Engineer: The target is a plasmid stabilization system protein from Pseudonocardiaceae: MGYTLDVDPDARAQIRALPPEGAIALVEAFEVLSLVPERGEPANARNPTGGLYHLPFGDGRGLITYLLLTTQGRVDVLVVTRVSFEQHPVA

The starting nanobody, numbered sequentially along its chain, is: QVQLVESGGGLVQAEGSLRLSCLVSGDFDSAYLLGWYRQAPGKQREFVARILSDGSIAYADSVRGRFTISKDNSKKTLYLQMGSLQPEDTAVYYCRLKSSDDYWGQGTQVTVSS

Here is the predicted structure of the unmutated complex.
């Protein structure tokens, strides 16, 4: 049905540092993770044996790294990386 | 199932070096994240460095350029090489292994005297 999201404390700190545009885009990405986390890309395409995945968000301006724990019905968000959200603030 | 044993801590003078080791018994190869964290007295535990199973490495800004994380899969050991140590690096250092479960060592004390 859906997945429970467990956000790692390190990821929580990274989320708090996002600009507002990034935070808004993240809400949409979390909805994807709770419903269809398999849409993400395996983090190691040459060795996709684990549950470590990437999901770009905000039109590629951010990246979520997460574990897909299908058996437990859980997604563990480990890292939220800003790629280009910090170009310059808008007043 | 998984046990993490840190070693290599101790007392060192400022500008000195230490190498921490974390020996993992159990599922080293199933780790999605291997990391080092630290907690100074009266502070919350903070991130120091990590390796993800995709090979990517990250450091806290406060240690970048001074600390190096590495691992040896054959020895099932995670390392933290700490250089240019300062009194502000004084803390208990913890090893972490994240798989489907989250495992922590008991910590090793690092004390940097001025």
């Amino acid at each position: 049905m859906g997945y429970t999201l467990d956000v790692d404390p390190d990821a929580r700190a990274q989320i708090r540092a996002l600009p507002p545009e990034g935070a808004i885009a993240l809400v949409e990405a979390f909805e994807v993770l709770s419903l269809v986390p398999e849409r993400g890309e395996p983090a190691n395409a040459r060795n996709p044996t684990g549950g470590l995945y990437h999901l770009p968000f905000g039109d590629g301006r951010g990246l979520i790294t997460y574990l897909l724990l299908t058996t437990q019905g859980r997604v563990d968000v480990l890292v939220v990386t800003r790629v280009s959200f910090e170009q310059h603030p808008v007043a | 199932q998984v046990q993490l044993v840190e070693s290599g801590g101790g007392l060192v003078q400022a500008e000195g070096s230490l190498r921490l080791s974390c020996l993992v018994s159990g599922d080293f190869d199933s780790a999605y994240l291997l990391g080092w964290y630290r907690q100074a007295p009266g502070k919350q535990r903070e991130f120091v460095a990590r390796i993800l199973s995709d090979g990517s490495i990250a450091y806290a800004d406060s240690v970048r350029g001074r600390f190096t994380i590495s691992k040896d899969n054959s020895k099932k050991t995670l390392y933290l090489q700490m250089g240019s140590l300062q009194p502000e690096d004084t803390a208990v250092y913890y090893c972490r292994l994240k798989s489907s479960d989250d495992y922590w060592g008991q910590g090793t004390q690092v004390t940097v005297s001025s």

Analyst: Every structure and every change in binding here is a computational prediction, not a measurement.

Engineer: What does Y32R+S99L+S100L do to the nanobody?

Analyst: It scores far below the starting design. Originally, Y32 in CDR1 rests against target G51 and L67, while in CDR3, S99 grazes L67 and S100 makes a backbone hydrogen bond to target R74. The variant has no reliably predicted placement, so no single change can be blamed.

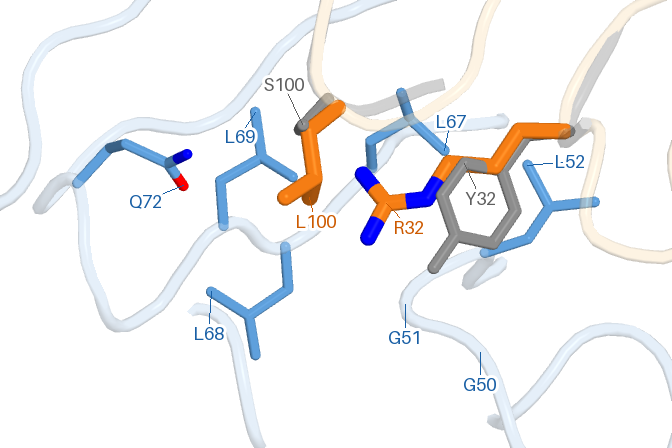
Y32R and S100L overlaid on the earlier pose near target G51, L67 and L69, with old side chains gray, new ones orange and target residues blue. The close-ups each come from a single predicted structure, whose polar contacts are dashed; the text counts only contacts that most of the models share.

Engineer: How about D54S in CDR2?

Analyst: That is expected to hurt. The aspartate lies against target A43 and L52 and hydrogen-bonds to target H54. Serine only brushes A43, N44 and L52, and is probably too short to keep that bond.

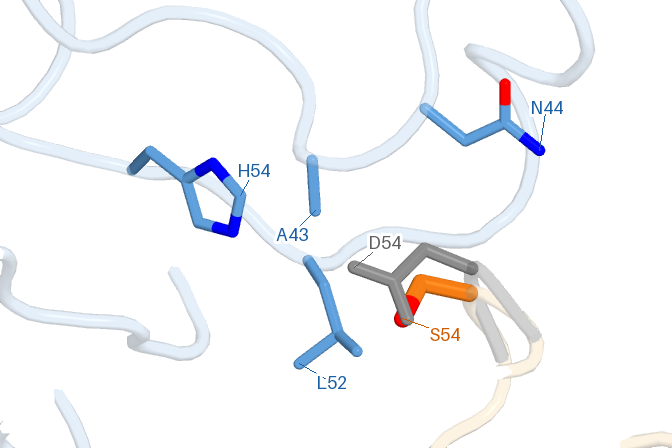
D54S beside target A43, N44, L52 and H54.

Engineer: And L52M+S100Y?

Analyst: The pair comes out behind in the prediction. In CDR2, methionine settles against the target's own L52, which the binder's leucine only skims. But Y100 loses the backbone bond to target R74 and meets L69, Q72 and R74 only lightly. That loss may outweigh the added packing.

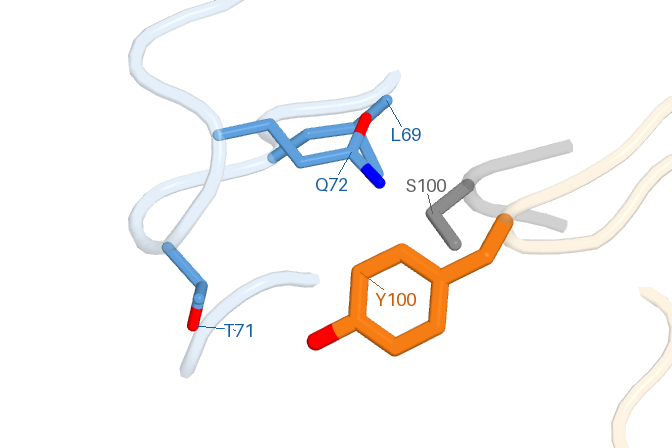
S100Y near target L69, T71 and Q72.

Engineer: What happens with Y32H+S53A+S100R?

Analyst: It scores far below the running best, still the starting design. Its docking is too uncertain to give new contacts. It disturbs the tyrosine on target G51 and L67 and a light CDR2 contact with target N44 and L52. Arginine near target R74 could also bring repulsion.

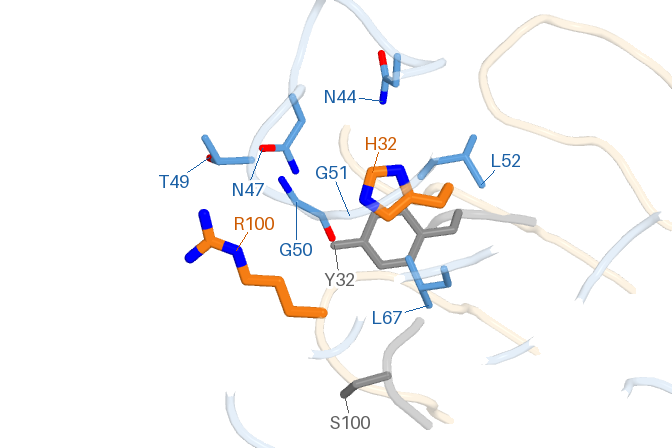
Y32H and S100R with target N47, G50, G51, L52 and L67.

Engineer: Where does F28Y+S53G+D101G land?

Analyst: Far behind in the prediction, without a dependable binding position. Binder F28 and D101 have no consistent target partners and S53 has only faint ones, so contacts don't explain it. The glycines might loosen CDR2 and CDR3.

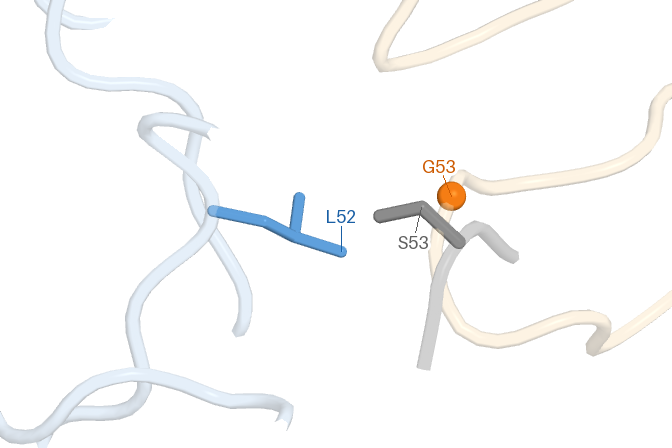
S53G beside target L52.

Engineer: What about S100A alone?

Analyst: It scores above the starting design and becomes the running best. Alanine keeps the backbone bond to target R74, which needs no serine hydroxyl, and adds packing against target L69. A small nonpolar side chain seems to suit that leucine without displacing the loop.

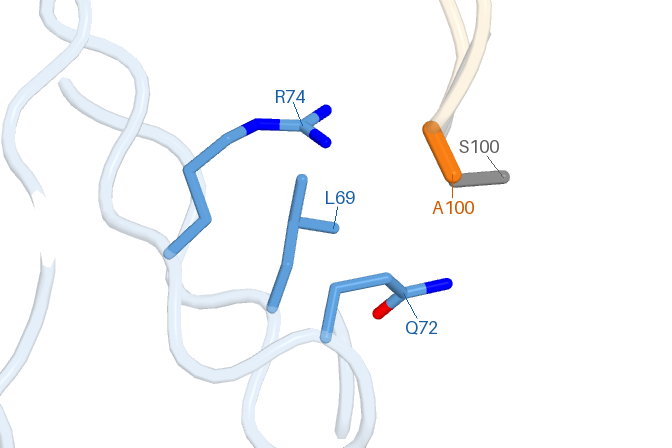
S100A with target L69, Q72 and R74.

Engineer: With S100A carried forward, what does R50Y+L52D+R96F do?

Analyst: It is expected to hurt badly, and no trustworthy complex emerges. Phenylalanine cannot replace the salt bridge from R96, at the base of CDR3, to target D8. Aspartate puts charge where the binder's leucine now lies against target L52. R50's glancing contact with target V79 is also at stake.

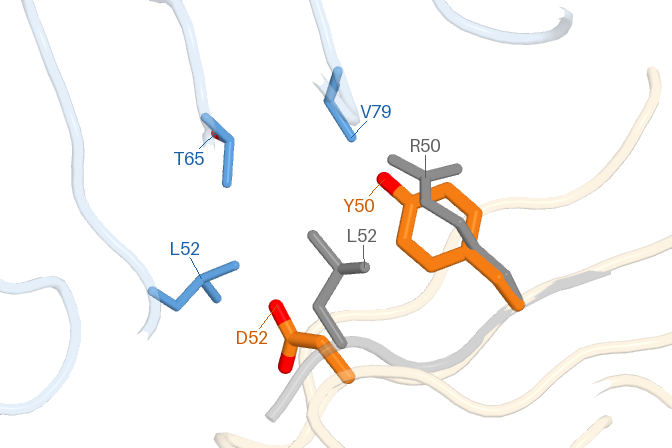
L52D and R50Y overlaid on the earlier pose near target L52, T65 and V79.

Engineer: And R50S by itself?

Analyst: It scores far below the running best. This CDR2 arginine only grazes target V79, and serine makes no lasting contact. So small a loss hardly explains the drop; arginine may support the binder's own structure or contribute useful charge.

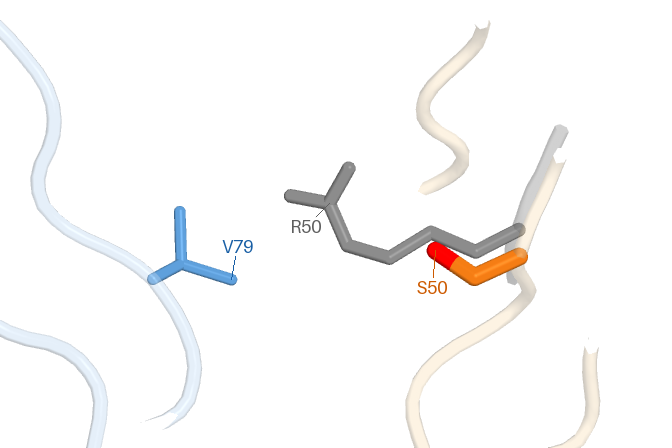
R50S near target V79.

Engineer: How does Y32W+S53R+S99T fare?

Analyst: It comes out far behind in the prediction. Tryptophan covers target G51, L52 and L67 but lacks the hydrogen bond Y32 makes to the target's G50 backbone in the running best. R53 and T99 make only light contacts. Binder K98 also loses its packing against target L67 and L78, suggesting a disturbance that reaches into CDR3.

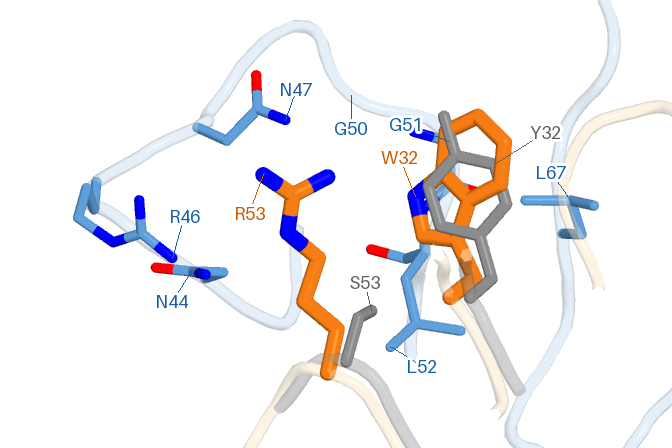
Y32W and S53R with target N44, G50, G51, L52 and L67.

Engineer: What of L52R+S53D+D54L?

Analyst: This design scores far below the running best, with its placement unresolved. Two charges enter the CDR2 stretch facing the target's nonpolar L52, and leucine cannot reproduce the aspartate's hydrogen bond to target H54. Either could contribute.

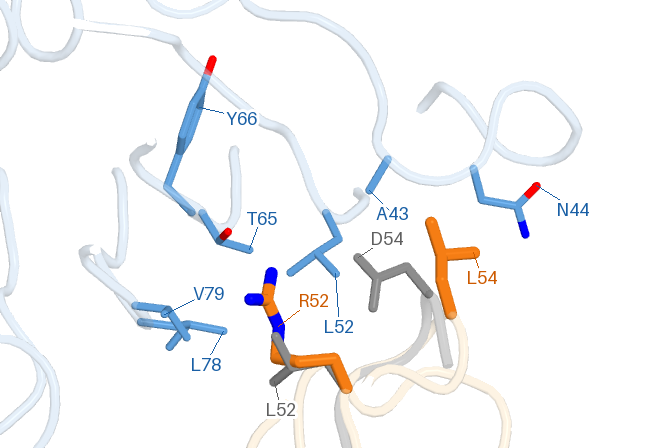
L52R and D54L overlaid on the earlier pose near target A43, L52, T65 and V79.

Engineer: What does Y32W do on its own?

Analyst: It is expected to hurt greatly, and this time the prediction finds no convincing arrangement. Tyrosine fits against target G51 and L67 while bonding to the G50 backbone. Its particular shape and hydroxyl probably matter, since another aromatic ring is not enough.

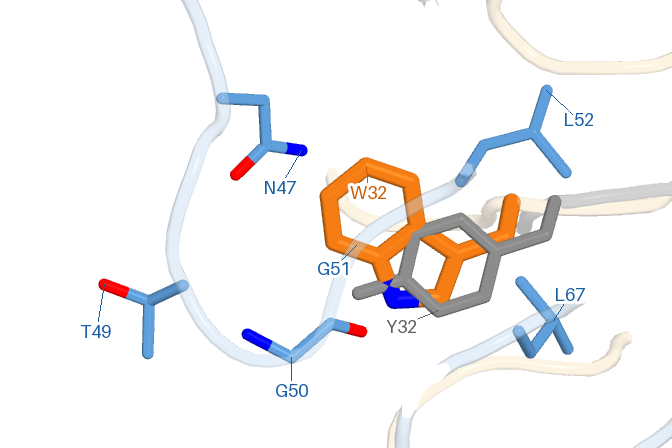
Y32W beside target G50, G51, L52 and L67.

Engineer: And R50V+S53A+S99F?

Analyst: It falls far behind in the prediction and cannot be placed reliably. The original residues only skim target V79, L52 and L67, respectively, so contacts say little. Losing R50 is a plausible cause, given what R50S does alone.

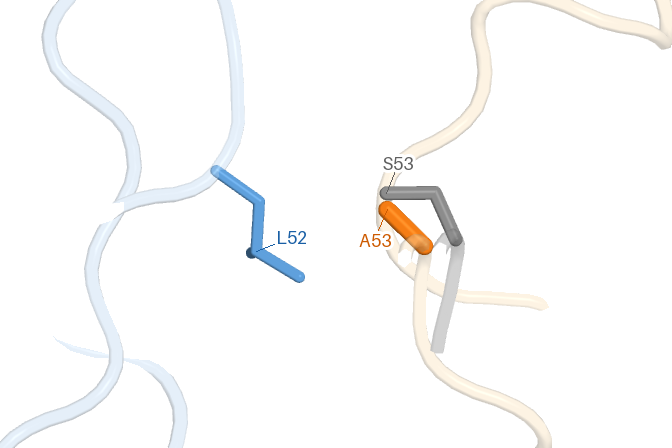
S53A overlaid on the earlier pose beside target L52.

Engineer: How about Y32I+R96T?

Analyst: That scores far below the running best, leaving no credible view of the new contacts. Isoleucine lacks the ring and hydroxyl that meet target G50, G51 and L67, and threonine has no charge to pair with target D8. Their shares of the loss can't be separated.

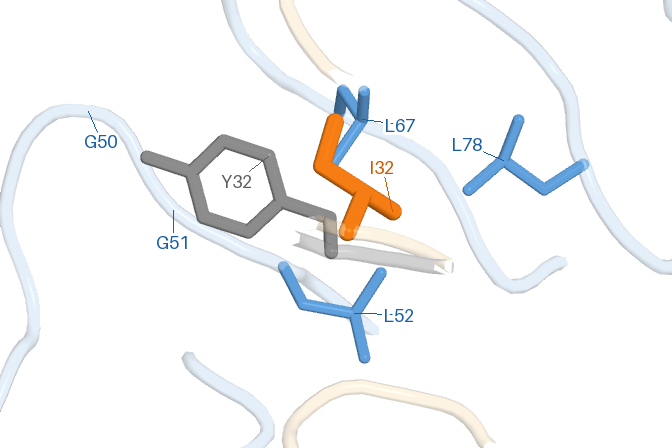
Y32I overlaid on the earlier pose near target G50, G51 and L67.

Engineer: What happens with D54V+R96W?

Analyst: The pair is expected to hurt severely, and the docking is uncertain. Nonpolar side chains can supply neither the hydrogen bond to target H54 nor the salt bridge to target D8, and tryptophan's bulk may add crowding.

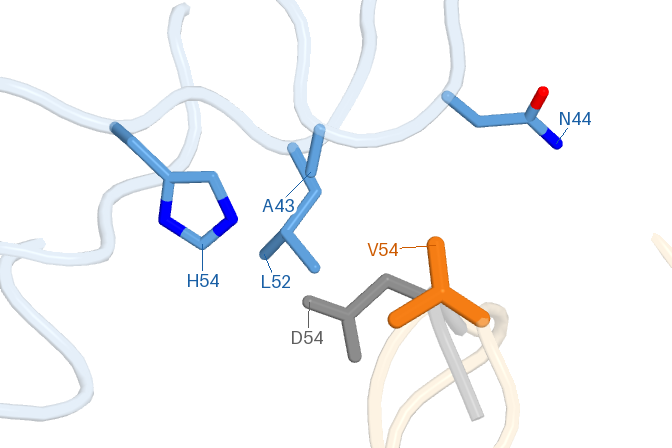
D54V overlaid on the earlier pose near target A43, L52 and H54.

Engineer: And A31S+D102N?

Analyst: It comes out ahead in the prediction and becomes the running best. Position 31 in CDR1 makes no consistent target contact before or after. In CDR3, asparagine removes a negative charge close to target D8, which may ease repulsion, though neither change is tested alone.

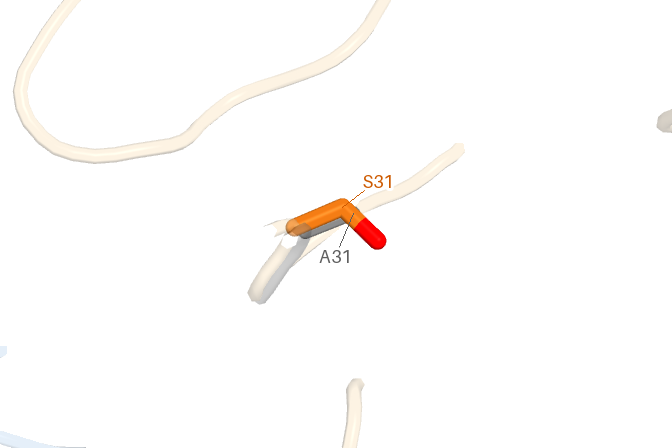
A31S, with no target residue close enough to be drawn.

Engineer: Building on that, what does D29P+S30K+N102D do?

Analyst: It scores above the running best and takes its place, even though D102 returns beside target D8. In CDR1, P29 stays clear of the target like the aspartate it replaces, K30 gains a light touch on target N47, and the unchanged L33 now nestles against target L78. Proline may reshape the loop, and the more positive CDR1 may suit this acidic target, but the credit is unresolved.

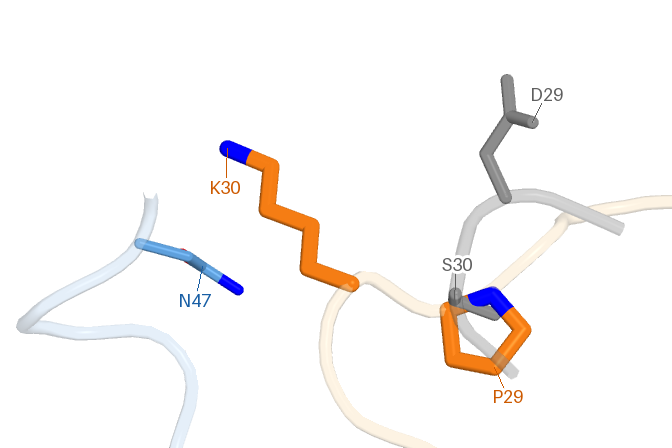
S30K and D29P near target N47.

Engineer: What about L52M+R96G?

Analyst: It comes out far behind in the prediction, with no dependable complex. In the running best, R96 forms salt bridges with both target D8 and D10, and glycine can make neither. That looks the likelier cause, since methionine can lie against target L52, as leucine does, in the earlier L52M+S100Y design.

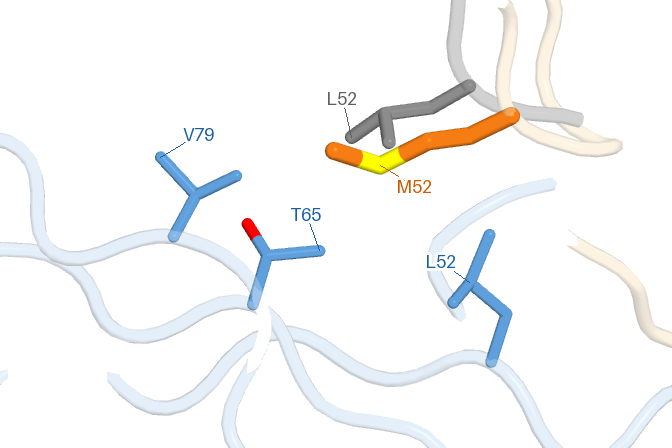
L52M with target L52, T65 and V79.

Engineer: Which design is best overall?

Analyst: The one carrying D29P+S30K+A31S+S100A, which scores far above the start and has a confidently predicted interface. Its sequence is: QVQLVESGGGLVQAEGSLRLSCLVSGDFPKSYLLGWYRQAPGKQREFVARILSDGSIAYADSVRGRFTISKDNSKKTLYLQMGSLQPEDTAVYYCRLKSADDYWGQGTQVTVSS

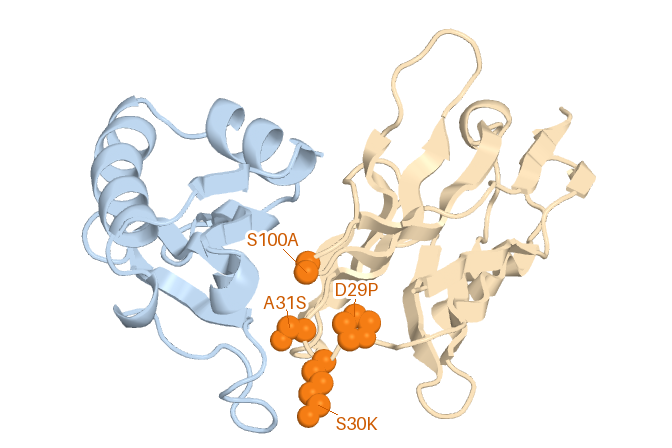
The whole final complex, with the target pale blue, the binder pale orange and side chains that differ from the start as orange spheres.

Engineer: What does this target want from a binder?

Analyst: The predictions favor positive side chains facing its aspartates: binder R96 pairs with target D8 and D10, and K98 pairs with D76 while lying against L78. The framework aromatics Y37 and F47 also rest against target D10, with Y37 adding a hydrogen bond.

At the target's leucines, they favor modest nonpolar side chains: binder L33 at L78, binder L52 at target L52, and A100 at L69, with its backbone bond to R74 intact. Binder D54 lies against target A43 and L52, and aspartate is preferred to serine there. In the final model, binder S31 meets target G51 and hydrogen-bonds to the target's L52 backbone.

They also favor keeping binder Y32 and R50. Neither is among the final model's main contacts, yet a single change at either is predicted to hurt greatly. Bulk at position 100 and loss of R96 look worth avoiding, although that evidence comes only from combined changes. The like charges of binder D102 near target D8 and binder K98 near target R74 appear tolerable.